Q: What chemical problem does this site on the Mgl repressor and galactose ultrainduction factor, from Gammaproteobacteria, pose?

A: A binder must cover nonpolar side chains spread over helices, strands and loops, while accommodating the charged groups among them. All structures and binding effects here are predictions, not measurements.

Q: The target sequence is: MSTINDVSRLAGVSKATVSRVLSGSRGVKEASRLAVLRAVDELNYRPNVIAQSLLSQSTGCIGVICAMDNINQTTGYLYALEKQFSQHQKHLLLRFANTRTGVMSALDELSNGLCDDVLIIGARFPLEVESENVVLIDCPEAETVNSIQFDHVFAAETACNYLASQGGGRLR

The starting minibinder is: SESRRFLDLIAVFLSSMIGMDRVLEGRSEPIKRTLLEAGRREREARYRALGATPEELEFLANLERDAVEAVLAQ

Structure prediction before any mutation:
Amino acid sequence: MSTINDVSRLAGVSKATVSRVLSGSRGVKEASRLAVLRAVDELNYRPNVIAQSLLSQSTGCIGVICAMDNINQTTGYLYALEKQFSQHQKHLLLRFANTRTGVMSALDELSNGLCDDVLIIGARFPLEVESENVVLIDCPEAETVNSIQFDHVFAAETACNYLASQGGGRLR
Amino acid sequence: SESRRFLDLIAVFLSSMIGMDRVLEGRSEPIKRTLLEAGRREREARYRALGATPEELEFLANLERDAVEAVLAQ
Repeated sequence: MSTINDVSRLAGVSKATVSRVLSGSRGVKEASRLAVLRAVDELNYRPNVIAQSLLSQSTGCIGVICAMDNINQTTGYLYALEKQFSQHQKHLLLRFANTRTGVMSALDELSNGLCDDVLIIGARFPLEVESENVVLIDCPEAETVNSIQFDHVFAAETACNYLASQGGGRLR
Repeated sequence: SESRRFLDLIAVFLSSMIGMDRVLEGRSEPIKRTLLEAGRREREARYRALGATPEELEFLANLERDAVEAVLAQ
């Protein structure tokens, strides 16, 4: 997707001039207006006047899909995470889905521009996820090239051993 | 980069805390505190290895504190 910076470079004018052309302002030289419109057409740039003026930004939303059966023990750290997100003008969008279809439906909904990234936790059924912006946690039957798989037993062994210098393990 | 790193940091926190639940179950508060501190030190090493910025480390330190409070209040 082209950006206002791409239009500016191709048209040979400032971003301010591009913005004025796209907003319909009258104080723009005809040559500049034509160059901008030609660049917009050539790049297939889809202007949204307000969005172009604000420059595209992330949504600040991180989605979490909880696919585990027992959520009581996770509430505390999910609460802590939401608290810190709120203090930093980020948002946590939480969905519960305990079936493959439910998880994939939730993922589709959260990934369509609503969330920057999505975490899927605790699925006990096959999943196939290829997105760079999706991380799977404790989903042993999932097929993916871009996930962190975490075994509760390994974490427990690490903690019990008090391994100050021995991190990780089965995080792949 | 920056977006992916932050996601990885959150994933390290969540995956470790989820694994800690079973280790902490039924233990006395002093033992829970010892285990939580060991986990915190391991996670901090991972955050730094992932390249966490000073701002991200401050976020994570506050998150770790709130999470410990929440776990011990159970």

How do they meet?

A: The binder's first helix lies along the target's Y77, L81, F85 and F150. Its second rests against the target's Y162, and its third runs beside the target's A80, K83 and Q84. Every change is in the binder and is judged against the working design, the best so far.

Q: What do A11R, S15E, R46Q and A67R do?

A: Predicted binding is weaker, so the working design stays. Binder R11 and E15 hydrogen-bond to the target's backbone at L136 and D138, but the first helix loses contact with the target's I62, L119 and I121. The new bonds may not repay the cost of putting charges against nonpolar surface.

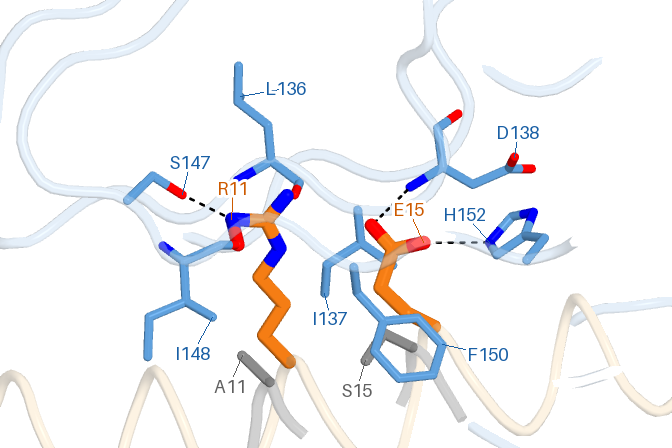
A11R and S15E near the target's L136, I137, D138 and F150, with old side chains gray, new ones orange and target residues blue. In every panel, a dashed line is a polar contact in that particular model; only those that persist from model to model count as bonds in the text.

Q: How about F13Y, I18L, R46L and F59H?

A: This variant is less likely to bind, by the model. Binder H59 hydrogen-bonds to the target's H88 but gives up the target's Q84 and F85, while binder L18 trades the target's I121 for T74. Lost nonpolar contact may outweigh the added hydrogen bonds, including one from binder Y13.

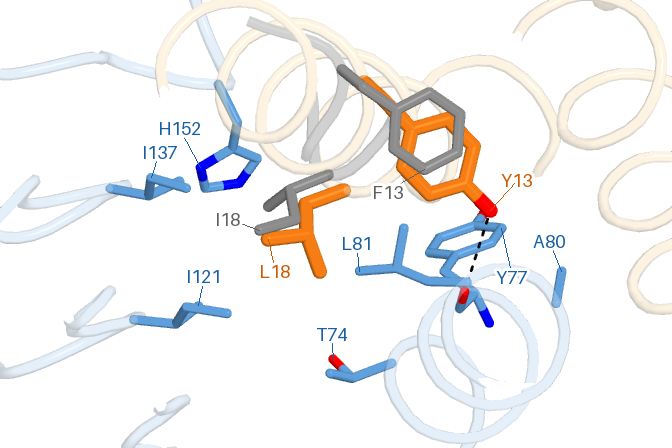
I18L and F13Y beside the target's T74, Y77 and I121.

Q: And S3A, L14I, A38G and R46Y?

A: Predicted binding is about the same, and the changes are not kept. Binder A3 cannot make serine's hydrogen bond to the target's D117. Binder I14 shifts from the target's L81 to I121 and I137, and binder Y46 finds the target's F154. Gains and losses may cancel.

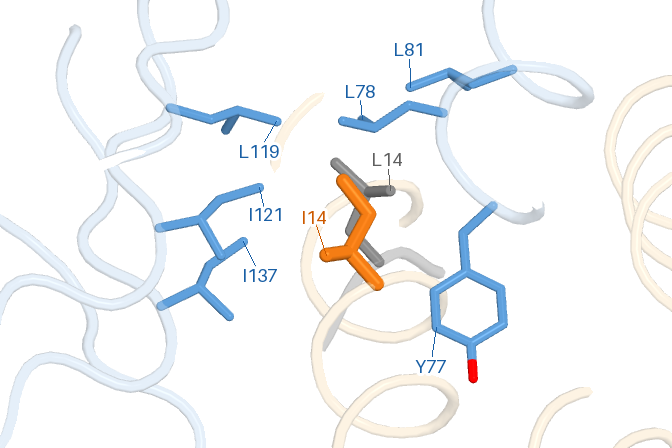
L14I among the target's L81, I121 and I137.

Q: What follows from F13V, S15F, V23F and T34I?

A: The design is far less likely to bind, by the model, and has no reliable placement on the target. Binder position 13 loses the ring that touched the target's Y77, while bulky rings replace small residues that faced the target's F150 and A159. Crowding is possible, but there are no new contacts to check.

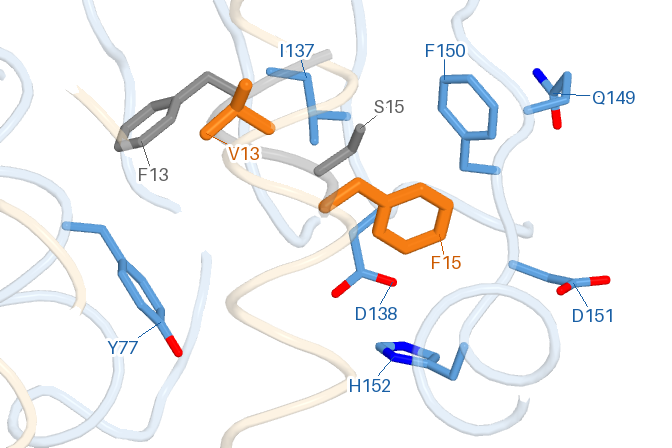
S15F and F13V with the target's Y77 and F150.

Q: What happens with I10M and S15G?

A: They give weaker predicted binding. Binder M10 keeps the target's F85 but loses L81, and binder G15 only grazes the target's F150, which serine lay against. Glycine also tends to destabilize helices, so either change could be responsible.

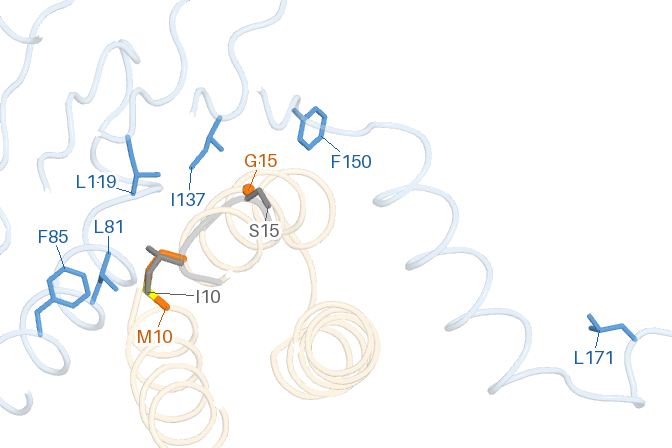
I10M and S15G near the target's L81, F85 and F150.

Q: How do L7M, M17I, M20L and L35F fare?

A: Predicted binding is essentially unchanged, so the working design stands. Binder M7 exchanges the target's V135 for I62, and binder L20 and F35 gain contacts around the target's A155 and A159. However, binder I17 lacks the earlier backbone hydrogen bond to the target's Y77, and contacts with the target's L81 and I121 disappear.

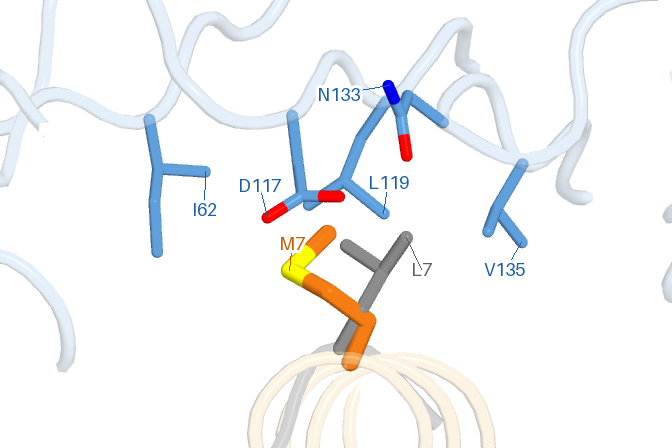
L7M beside the target's I62, D117, L119 and V135.

Q: What about A11W, L14Q, L35I and D66T?

A: Predicted binding is much weaker, and the model cannot place the binder with confidence. Tryptophan may be too large where alanine skimmed the target's L119, V135 and I137. Glutamine makes a nonpolar contact site polar, and threonine cannot form aspartate's salt bridge with the target's K83. These suspects cannot be separated.

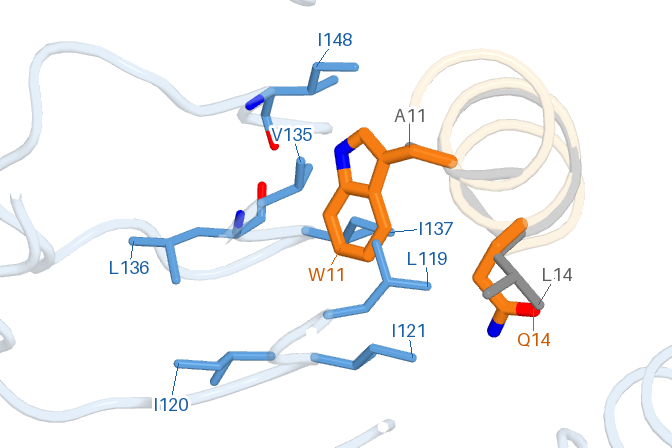
L14Q and A11W, overlaid on the working design's pose, near the target's L119, V135 and I137.

Q: What comes of M17F and A38S?

A: The variant is more likely to bind, by the model, and becomes the working design. Binder F17 keeps methionine's contacts with the target's Y77, including the backbone hydrogen bond, and binder S38 still touches the target's Y162. A rigid ring may suit the tyrosine better, though such similar contacts do not explain the gain.

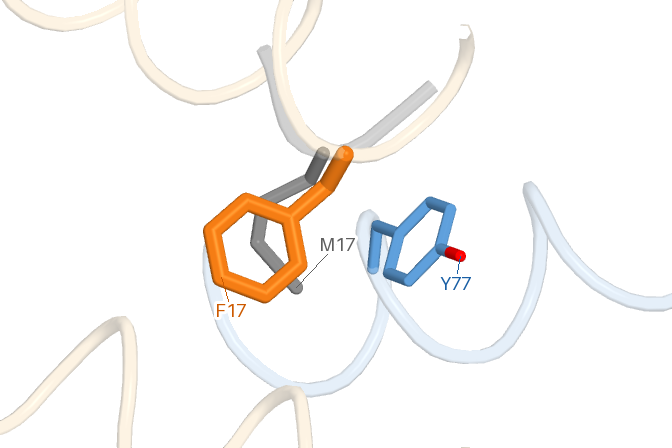
M17F next to the target's Y77.

Q: And G19Y, M20A, L63W and A67Y?

A: Predicted binding is far weaker, with no trustworthy arrangement of the pair. Binder L63 had nestled against the target's A80, L81 and Q84, where tryptophan may not fit. Tyrosine at binder position 19 could crowd the target's H152 and A155, and M20A shortens a side chain that reached the target's A155 and A159.

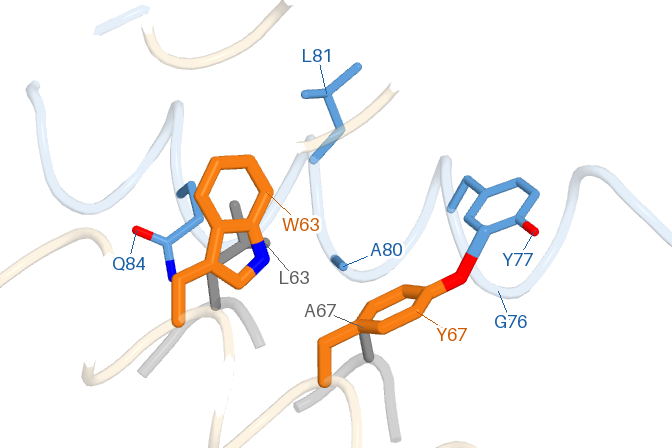
L63W and A67Y by the target's Y77, A80, L81 and Q84.

Q: What is the effect of L7I, D21T, R27K and S38A?

A: Predicted binding is stronger, and all four are carried forward, restoring alanine at binder position 38. Binder I7 trades the target's L119 and V135 for I62, while binder T21 and K27 lose their predecessors' hydrogen bonds. Binder R22 gains a salt bridge with the target's D138, though close to the target's positive R124. That bridge also appeared in trial 6 without benefit, so the cause is unclear.

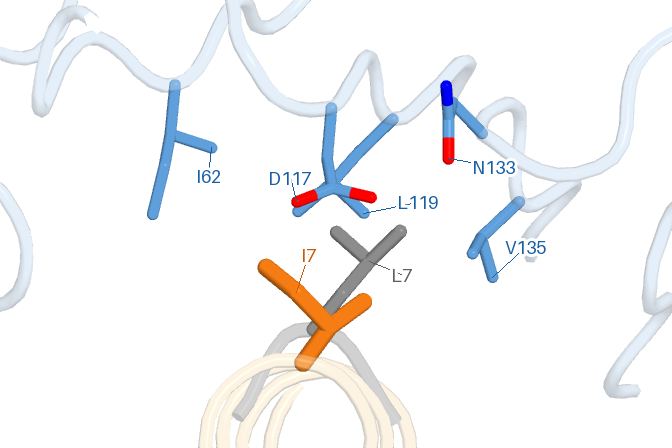
L7I with the target's I62, D117, L119 and V135.

Q: How does the pair E42S and R46E do?

A: It leaves the design less likely to bind, by the model. Serine removes a negative charge near the target's E157. However, binder R46 by now touches the target's F154 and forms a salt bridge with that same glutamate, and binder E46 does neither. That loss plausibly outweighs the relief.

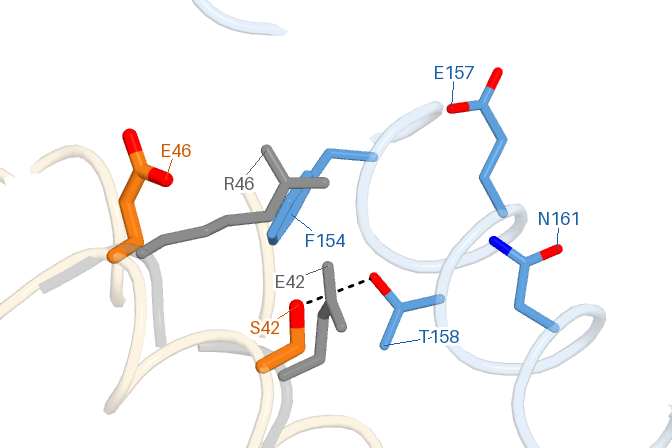
E42S and R46E near the target's F154, E157 and T158.

Q: What about L14I, G19A, E42I and A70L?

A: Predicted binding is much weaker. All four binder side chains gain neighbors on the target: I14 reaches I121, A19 reaches F150, I42 meets F154 and T158, and L70 adds Y79. Binder A11 loses the target's F150, but the contacts hardly account for so large a drop.

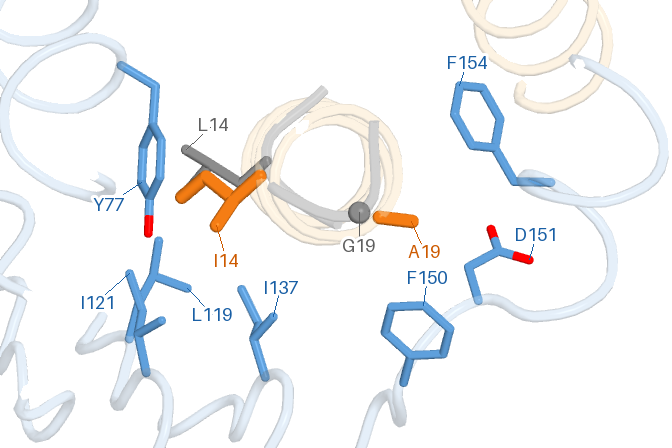
L14I and G19A near the target's I121, I137 and F150.

Q: And V12A, F13Y, L14F and D66N?

A: By the model, this design is far less likely to bind, and its placement is uncertain. Phenylalanine may overfill the space binder L14 occupied between the target's Y77 and I137. Asparagine, like threonine earlier, removes the charge paired with the target's K83. Both of those trials also alter binder position 14, so neither isolates the salt bridge.

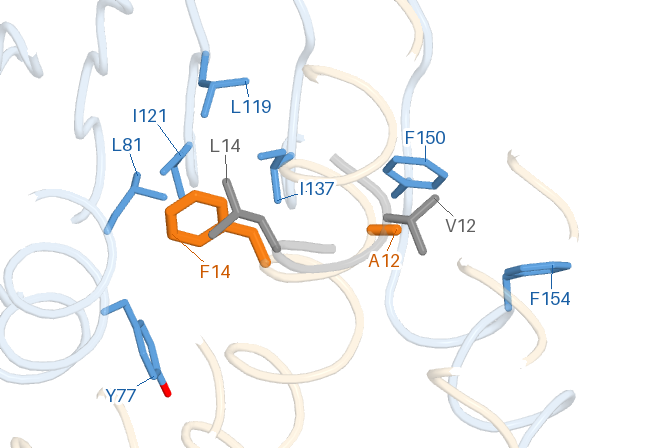
L14F and V12A with the target's Y77, I137 and F154.

Q: What do V12I, L35M, E42L and A70M bring?

A: They bring weaker predicted binding. Binder L42 spreads over the target's F154, E157 and T158, and binder M70 adds the target's Y79. Meanwhile, binder position 12 loses the target's F154 and binder A11 loses the target's F150. As in trial 12, nonpolar replacements at binder positions 42 and 70 may unsettle the first helix.

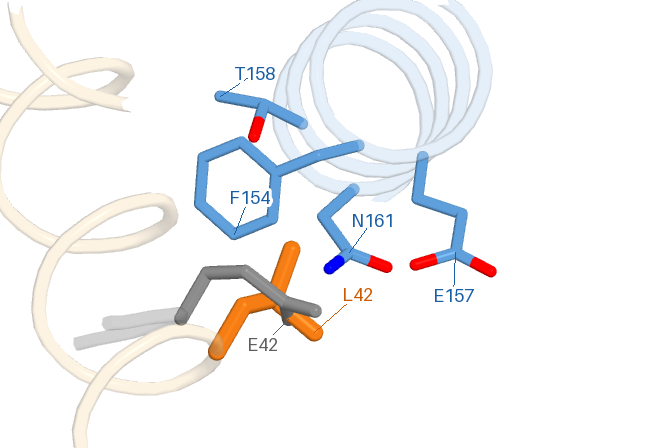
E42L beside the target's F154, E157 and T158.

Q: How about A49E, L57F, F59M and A67F?

A: This variant is more likely to bind, by the model, and becomes the working design. Binder F67 lies against the target's Y77 and A80, which alanine only brushed. Binder M59 keeps the target's Q84 and H88 but leaves F85, which binder I10 now touches. Binder E49 and F57 make no lasting target contact. The new ring may help, although tyrosine there was part of a much weaker prediction.

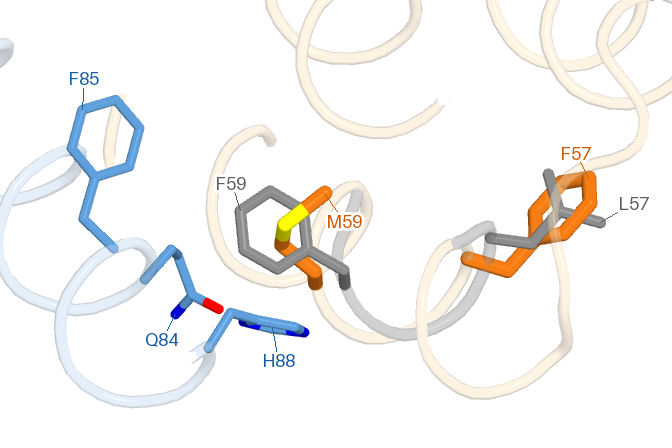
F59M and L57F, with the target's Q84, F85 and H88.

Q: Which design is best overall?

A: The one from trial 15, whose predicted binding is far stronger than the starting design's. It carries L7I, M17F, D21T, R27K, A49E, L57F, F59M and A67F.

Its sequence is: SESRRFIDLIAVFLSSFIGMTRVLEGKSEPIKRTLLEAGRREREARYRELGATPEEFEMLANLERDFVEAVLAQ

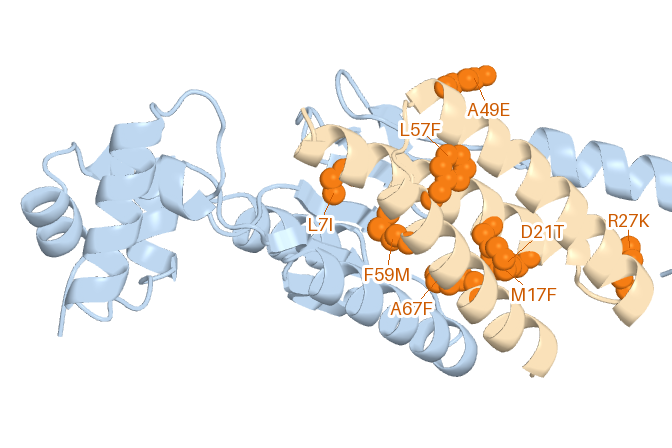
The whole final complex, with the target pale blue, the binder pale orange and side chains that differ from the start as orange spheres.

Q: What does this target want from a binder?

A: The predictions favor a well-fitted nonpolar face. On the first helix, binder F6, I7, I10 and L14 cover the target's I62, L81, F85 and I137, while the compact A11, V12 and S15 meet the target's F150. Binder F17 and F67 bring rings to the target's Y77, and the aliphatic binder residues M59 and L63 lie along the target's Q84. On the second helix, binder I31 and L35 cover the target's L171 and L163.

Charges work around that face, with binder R4, R22 and D66 pairing with the target's D117, D138 and K83.

The predictions lean against bulk or charge at binder positions 11 and 15, enlarging binder positions 19, 63 and 70, polar or aromatic residues at binder position 14, and neutralizing binder D66. Since changes came in groups, these are tendencies, and extra contacts alone do not ensure stronger predicted binding.